What a Nickel Superoxide Dismutase Surface Asks of a Small Protein Binder

The target was the nickel-type superoxide dismutase from a Chloroflexota bacterium, possibly one domain of it: MNLREWIRPSRTVEAHCDLPCGIYDPEQARIEAESVYNIIKKYNDSKDDVYRQRAILIKEERAELAKHHLDVLWSDWYKPEKHDAKFPQLKEILKQAVTQGSKAKASVDLADAQKFLDLIDQVDQIWQKAGGPQETRVARPTAAPTRA
The starting binder was a minibinder of 94 residues: GYKIFARKYIIGGINIVFIFLYFDELTDEDADLAIKDVLNLIKKFKAKKVILEAYDIFGFISPKSEKNLLKIFKTLKKELKKKKIKLKIIYYPH

Folding the sequences together gives this model.
């Protein structure tokens, strides 16, 4: 048995098929932005030209995926009549997050990727306060530490 | 190394738990610890259905990491079958 049986058949920027319509978990954007951050670390730690070139190609792809997940939040989850009164900063934070995704895409500076993650975390904090899924509320457990 | 993140949804009266496992290299110790972490989250959230999304954050899996990721998947399939918990696994290579 190999990993092929579990590979997602296509790369997509779609709402997760196992969730009801209107549930757009920001974690999908955050995991892609986490990838951007870690790839920048690996790029900066390597002297191998082929490795560095491959890292750039993957990083740019992951940054675009993160931005597309944020675009879905903007187009399909964010509703001015529901969110603006309680979360007046949400519209600007979403815009800033997409813009920062473009900067992180073009950058090998960890600070740019960290800012991208920080903006997505702000979106997530608001998303959780706005009830997250329309039928459920989520509890976020502490993540296991990354091992060097 | 790896990180695990989880969200619980209550949909139609059942607990659906999404577990996001992201990694760049998986040692043998990482595999054992990740299995324990996932099982603990499943118990904590009283999951009836689990969607495990495994994400290679660099986009190229080494043979050792592939072996260890398969160990995680196979072990969780066995354990969750015993507990009558539905498991869907999705792997994102890049």
């Amino acid at each position: 048995m190999n990993l092929r049986e579990w590979i997602r058949p296509s790369r997509t920027v779609e709402a997760h098929c196992d969730l009801p319509c209107g549930i757009y978990d920001p974690e999908q954007a955050r995991i892609e932005a986490e990838s951007v951050y870690n790839i920048i670390k690996k790029y900066n730690d390597s002297k191998d030209d082929v490795y560095r070139q491959r890292a750039i190609l993957i990083k740019e792809e992951r940054a675009e995926l993160a931005k597309h997940h944020l675009d879905v939040l903007w187009s399909d989850w964010y509703k001015p009549e529901k969110h603006d009164a309680k979360f007046p900063q949400l519209k600007e934070i979403l815009k800033q997050a997409v813009t920062q995704g473009s900067k992180a895409k073009a950058s090998v500076d960890l600070a740019d990727a960290q800012k991208f993650l920080d903006l997505i975390d702000q979106v997530d904090q608001i998303w959780q306060k706005a009830g997250g899924p329309q039928e459920t509320r989520v509890a976020r457990p502490t993540a296991a530490p990354t091992r060097a | 190394g790896y990180k695990i993140f989880a969200r619980k949804y209550i949909i139609g009266g059942i607990n659906i738990v999404f577990i996001f496992l992201y990694f760049d290299e998986l040692t043998d110790e990482d595999a054992d610890l990740a299995i324990k972490d996932v099982l603990n989250l499943i118990k904590k959230f009283k999951a009836k259905k689990v969607i495990l999304e495994a994400y290679d954050i660099f986009g190229f899996i080494s043979p050792k990491s592939e072996k260890n990721l398969l160990k995680i998947f196979k072990t969780l399939k066995k354990e969750l079958k015993k507990k009558k918990i539905k498991l869907k696994i999705i792997y994102y290579p890049h």

The site on the target had three parts. One was a helical face, including Glu27, Arg30, Ile31, Glu34 and Asn38. The second was an edge strand, Glu135 to Arg140. The third was a greasy corner near the N-terminus, formed by Met1, Asn2, Leu3 and Trp6. The binder laid its first strand beside the target's edge strand, and its second helix covered the corner. Both the structures and the outcomes described here were computed, not measured, so experiments could tell a different story.

The first variant combined three substitutions: p.Phe5Leu in strand 1, p.Glu53Gln in strand 3 and p.Phe58Gln in a loop. Together they were predicted to be advantageous, and all three joined the running best. Phe5 had packed against the target's Glu27; Leu5 kept that contact and added Thr136 and Val138. Glu53 had hydrogen-bonded to the target's His16, whereas Gln53 only grazed Gln28. Phe58 had covered Ile39, Lys42, Tyr51 and Ala55, and Gln58 kept only Lys42. The gain at position 5 may have outweighed the losses elsewhere, but the three were never separated, so none can claim the credit.

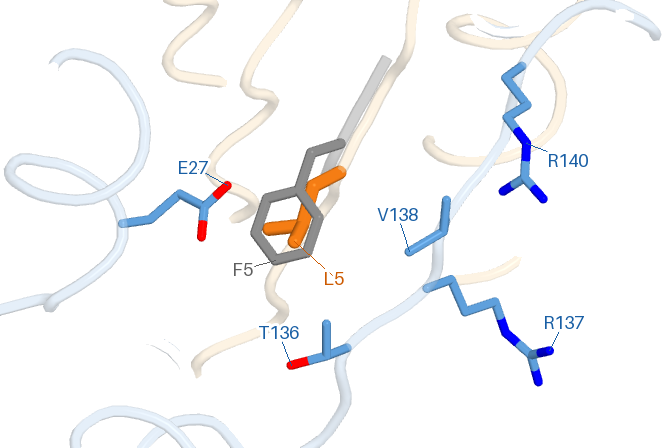
Close-up of p.Phe5Leu, with the old side chain in gray, the new one in orange and the target's Glu27, Thr136, Arg137, Val138 and Arg140 in blue. Only one of the repeated predictions is pictured each time, with dashes for its possible hydrogen bonds; the description keeps to bonds found in a majority of the models.

Next came p.Tyr22His, in strand 2, facing the target's helices. It was predicted to be tolerated, with affinity about level, and the running best stayed as it was. Tyr22 had hydrogen-bonded to the target's Glu27 and packed on Glu27 and Ile31. His22 kept all of that and added a hydrogen bond to Glu34, while the binder's Arg7 lost its salt bridge with Glu27. Both side chains are aromatic and can hydrogen-bond, which probably explains why they were interchangeable here.

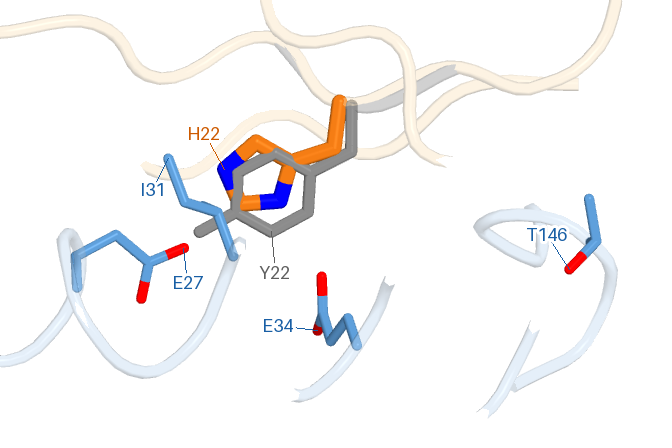
Close-up of p.Tyr22His with the target's Glu27, Ile31, Glu34 and Thr146.

The third variant was p.Ile10Tyr, near the end of strand 1. It was expected to be harmless, neither gaining nor losing much, and it was not carried forward. Ile10 had used its backbone to hydrogen-bond to the target's Gln134 and its side chain to pack on the same residue. Tyr10 kept the backbone bond and lost the packing. The backbone link does not depend on the side chain, which may be why the exchange cost so little.

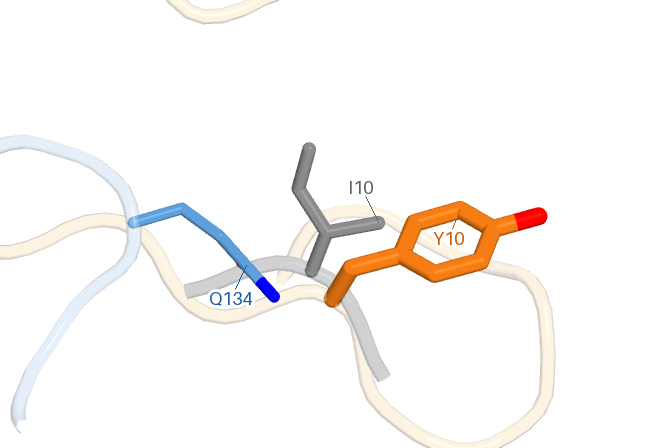
Close-up of p.Ile10Tyr with the target's Gln134.

Then p.Lys3Arg, close to the start of strand 1. This substitution was expected to enhance affinity, and it entered the running best. Lys3 had sat near the target's Arg30, a meeting of like charges, with no partner to offset it. Arg3 stayed near Arg30 but formed a salt bridge with Glu34 and packed on Ala139. The binder also settled a little differently: Ile4 now paired through its backbone with Val138 instead of Ala139, and Leu5 exchanged Thr136 for Glu135 and Arg137. The likely reason is that arginine, the larger of two positively charged side chains, could satisfy the acidic Glu34 and still cover its neighbor.

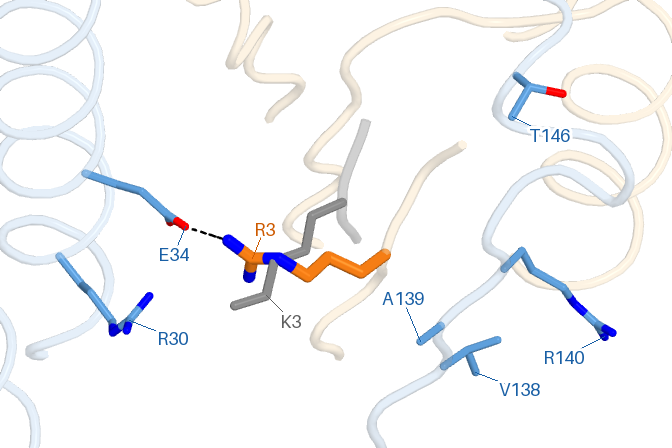
Close-up of p.Lys3Arg with the target's Arg30, Glu34, Val138, Ala139, Arg140 and Thr146.

The next substitution was p.Lys77Ser, in helix 2. Predicted affinity was essentially unchanged, and the running best kept its lysine. Lys77 had made no steady contact with the target, and Ser77 merely brushed Trp6. Two contacts elsewhere disappeared, Phe60 with Tyr51 and Lys74 with Met1. A residue with so little to do at the interface probably had little to lose.

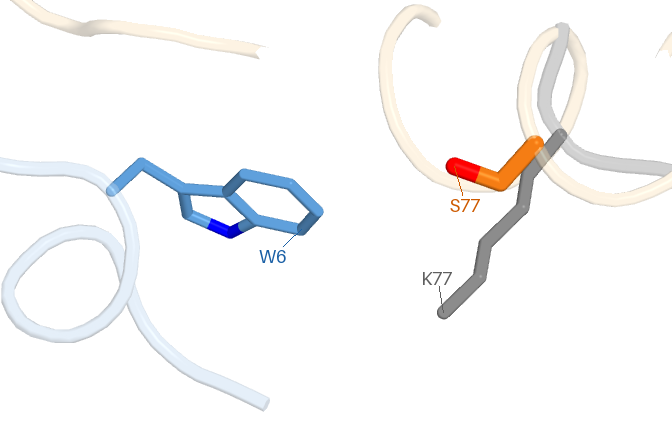
Close-up of p.Lys77Ser with the target's Trp6.

Also in helix 2 was p.Leu70Tyr, over the greasy corner. It was expected to be a weaker binder, and it was set aside. Leu70 had packed on the target's Asn2, Leu3 and Trp6; Tyr70 held none of them steadily. Nearby, Glu66 lost its contact with Leu3. Tyrosine is bulkier than leucine and carries a polar hydroxyl, so it probably suited this mostly hydrophobic patch less well.

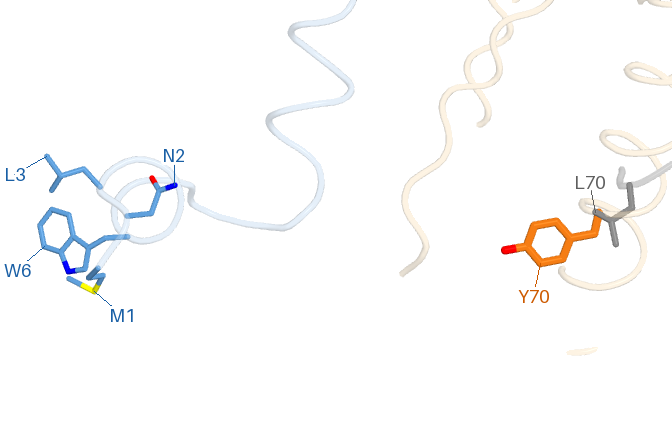
Close-up of p.Leu70Tyr with the target's Met1, Asn2, Leu3 and Trp6.

The seventh variant, p.Phe45Thr, was in helix 1, beside the target's edge strand. It was predicted to be damaging, and Phe45 stayed. The phenylalanine had packed across Gln134, Glu135 and Thr136, and the threonine reached none of them steadily. The binder's Lys44 also lost its hydrogen bond to Thr136, although Tyr2 gained one to Arg140. Threonine is much smaller and more polar, so it probably left this surface uncovered.

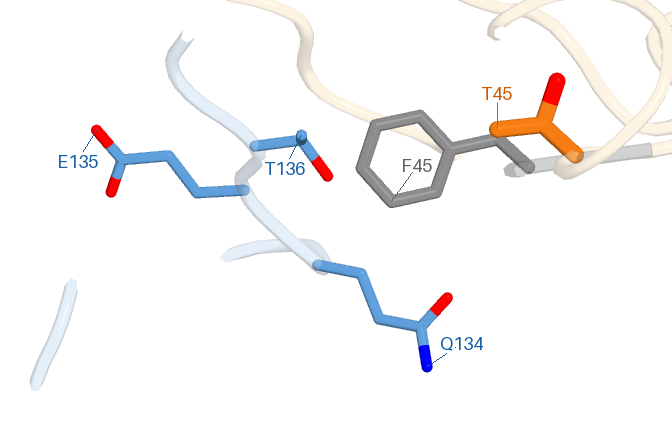
Close-up of p.Phe45Thr with the target's Gln134, Glu135 and Thr136.

In p.Ala6His, the change fell in the middle of strand 1, where the two proteins' backbones ran side by side. Predicted affinity decreased, and the variant was dropped. Ala6 had paired through its backbone with the target's Thr136, while His6 only grazed Arg137. The binder shifted, Ile4 lost its pairing with Val138, and Leu5 lost Glu27 and Glu135. New contacts from Ile11 to Pro20 and from Tyr55 to Glu32 did not make up for this. The larger side chain was probably hard to fit where the strands lay so close.

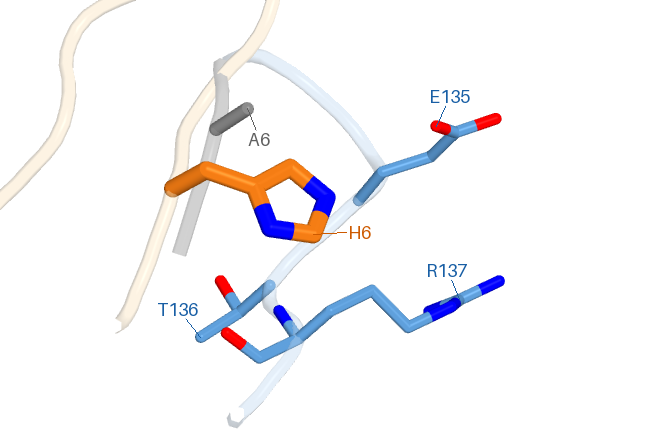
Close-up of p.Ala6His with the target's Glu135, Thr136 and Arg137.

Another hydrophobic exchange, p.Ile89Phe, was in strand 4. It was predicted to be tolerated, with no real change in affinity, and isoleucine remained in the running best. Ile89 had packed on the target's Trp6, and Phe89 made no steady contact. Glu66 and Leu69 also lost Leu3, and Leu70 lost Asn2. Those losses would suggest a weaker binder, so the contacts do not explain the level result.

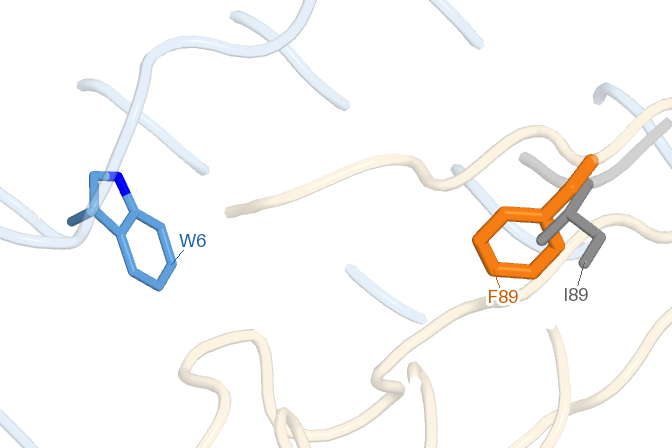
Close-up of p.Ile89Phe with the target's Trp6.

The tenth variant, p.Asp37Glu, was in helix 1. It was expected to reduce affinity sharply, and it was rejected. Asp37 had formed a salt bridge with the target's Arg140; Glu37 just skimmed Ala139 and Arg140. The binder moved as well, so that Ile4 paired with Ala139 and Ala6 with Arg137, each one residue along from before. Both side chains carry the same negative charge, so the extra length of glutamate is the likely culprit.

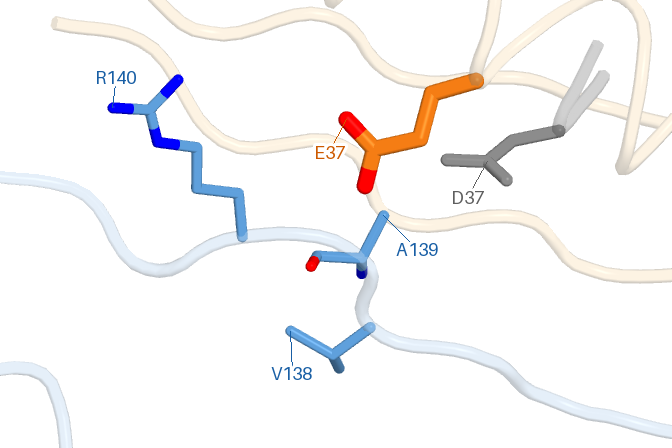
Close-up of p.Asp37Glu with the target's Val138, Ala139 and Arg140.

Position 6 came up again with p.Ala6Thr. This was predicted to be very harmful, and alanine was kept. Thr6 still paired through its backbone, but with the target's Arg137 instead of Thr136. Ile4 lost its pairing with Val138, and both Leu5 and Arg7 lost packing on Glu135. As with histidine, the added bulk probably disturbed the fit between the strands.

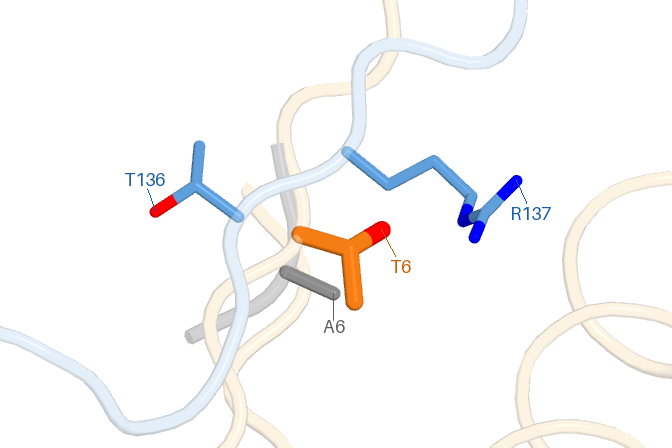
Close-up of p.Ala6Thr with the target's Thr136 and Arg137.

Three substitutions arrived together next: p.Gly1Arg and p.Tyr2Phe at the start of strand 1, and p.Glu25Leu in strand 2. The combination was expected to be a far weaker binder, and none of it was kept. Gly1 had lightly touched Arg140, Pro141 and Thr142, and Arg1 made no steady contact. Tyr2 had paired through its backbone with the target's Arg140 and packed on it; Phe2 kept only the packing. Position 25 had no steady contact before or after. Ile4 and Ala6 again paired one residue along. Placing a positive Arg1 near the positive Arg140 may have hurt, but the three changes were not tested apart.

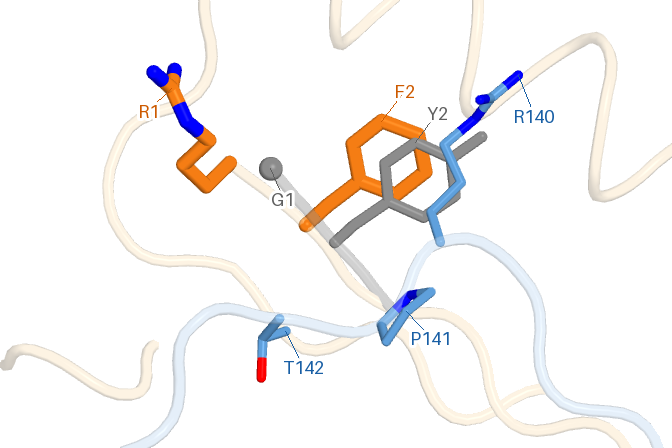
Close-up of p.Gly1Arg and p.Tyr2Phe with the target's Arg140, Pro141 and Thr142.

Back in helix 1, the substitution was p.Ala34Leu. It was expected to be a stronger binder, and it became part of the running best. Neither Ala34 nor Leu34 made a steady contact with the target, and the only recorded difference was the loss of Lys74's packing on Met1. The contacts therefore do not explain the gain. Leucine is larger and more hydrophobic, so it may have helped the binder's own packing, but that is only a guess.

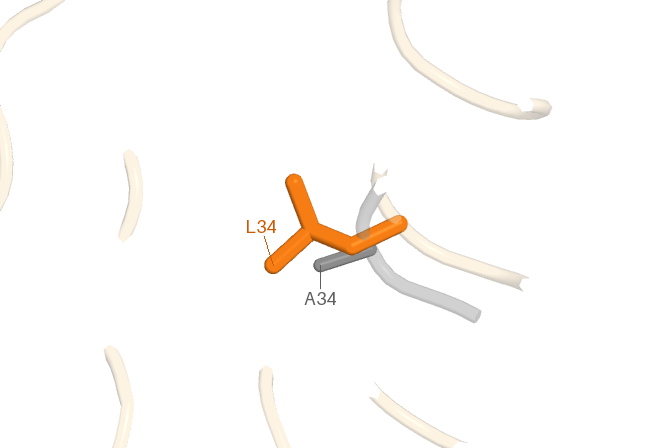
Close-up of p.Ala34Leu, where no target residue is close enough to be drawn.

Position 45 returned with p.Phe45Val. Predicted affinity fell by a large margin, and phenylalanine stayed. Val45, like threonine before it, lost steady contact with Gln134, Glu135 and Thr136. The binder shifted, and Tyr2 lost its backbone pairing with Arg140. Arg3 gained a salt bridge with Glu27, which was not enough to compensate. Valine is hydrophobic but small, so size probably mattered at this position, not greasiness alone.

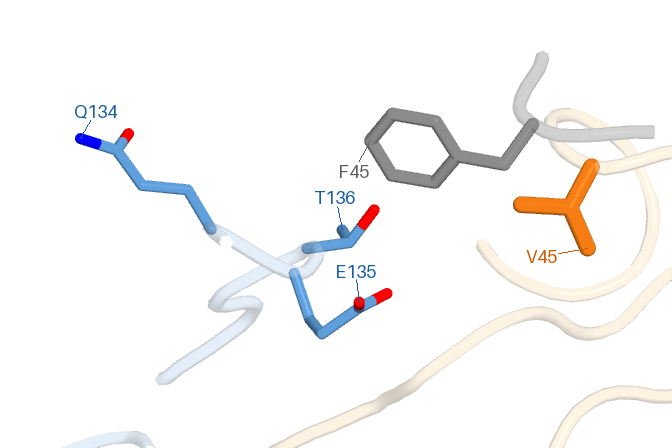
Close-up of p.Phe45Val with the target's Gln134, Glu135 and Thr136.

In strand 2, p.Phe18Val was predicted to be harmless, leaving affinity about where it was, and it was not adopted. Phe18 had packed on the target's Leu19, Pro20 and Ile23, while Val18 kept only Leu19. The smaller side chain was still hydrophobic, and that one contact may have been enough.

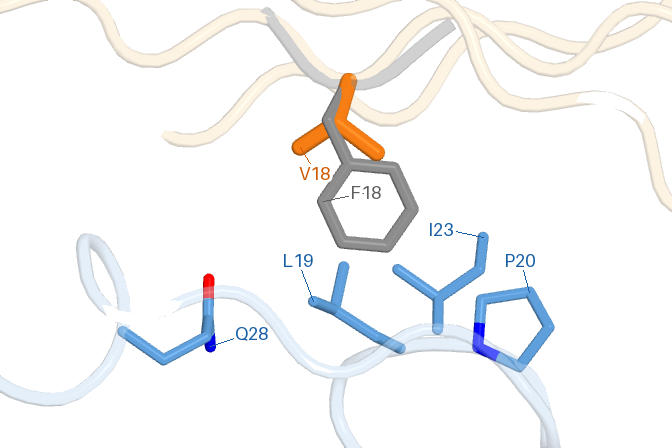
Close-up of p.Phe18Val with the target's Leu19, Pro20, Ile23 and Gln28.

The next variant, p.Arg3Lys, put the original lysine back into the improved design. It was predicted to be severely damaging, and arginine stayed. Lys3 lost the salt bridge with the target's Glu34 and the packing on Ala139, gained packing on Val138, and still sat near Arg30. The binder shifted, and both Tyr2 and Ile4 lost their backbone pairing with the edge strand. This agreed with the earlier exchange in the other direction: both residues are positive, but only arginine held Glu34 here.

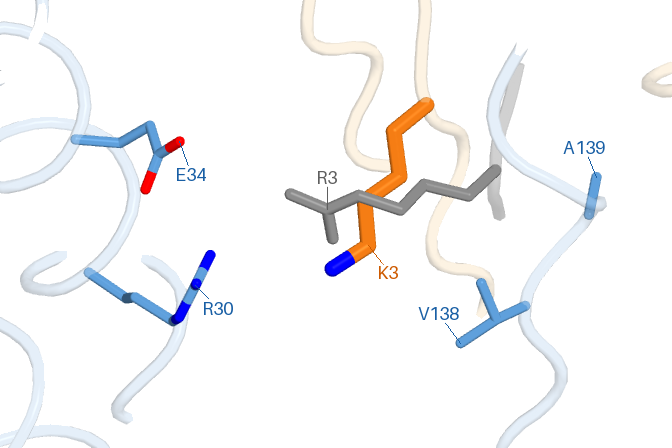
Close-up of p.Arg3Lys with the target's Arg30, Glu34, Val138 and Ala139.

That was the last variant. The overall best was the design carrying Arg3, Leu5, Leu34, Gln53 and Gln58, expected to be a far stronger binder than the starting one: GYRILARKYIIGGINIVFIFLYFDELTDEDADLLIKDVLNLIKKFKAKKVILQAYDIQGFISPKSEKNLLKIFKTLKKELKKKKIKLKIIYYPH

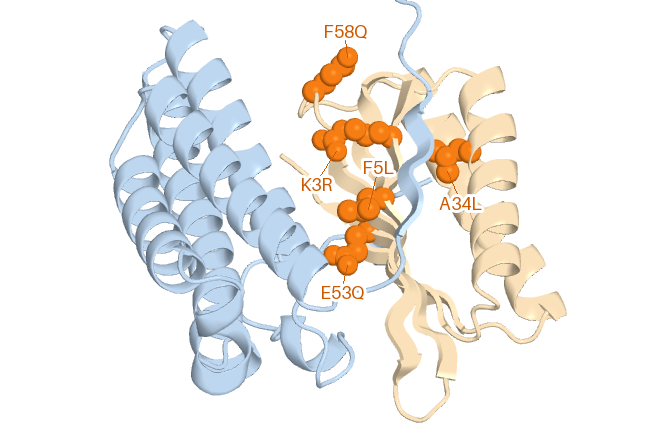
The whole final complex, with the target in pale blue, the binder in pale orange and the side chains that differ from the start as orange spheres.

So what did this target want from a binder? The predictions favored a first strand lying snugly along the target's edge strand. Position 3 needed arginine, and lysine was the poorer choice in both directions. Position 6 needed to stay small, since both histidine and threonine were costly. Leucine at position 5 came with a gain, though two other changes arrived with it. In helix 1, position 45 needed a large aromatic side chain over Gln134 to Thr136, and position 37 needed the shorter acid, aspartate, opposite Arg140. In helix 2, position 70 favored leucine against the greasy corner over tyrosine. Leucine at position 34 helped for reasons the contacts do not show.

Positions 10, 18, 22, 77 and 89 each tolerated the one replacement tried. Arg7, near the target's acidic Asp25, Asp124 and Glu135, and Lys88, paired with Asp18, looked important but were never varied. The things to avoid were bulk at position 6, small side chains at position 45, a longer acid at position 37, and the combined change at positions 1, 2 and 25, whose harmful member remains unknown.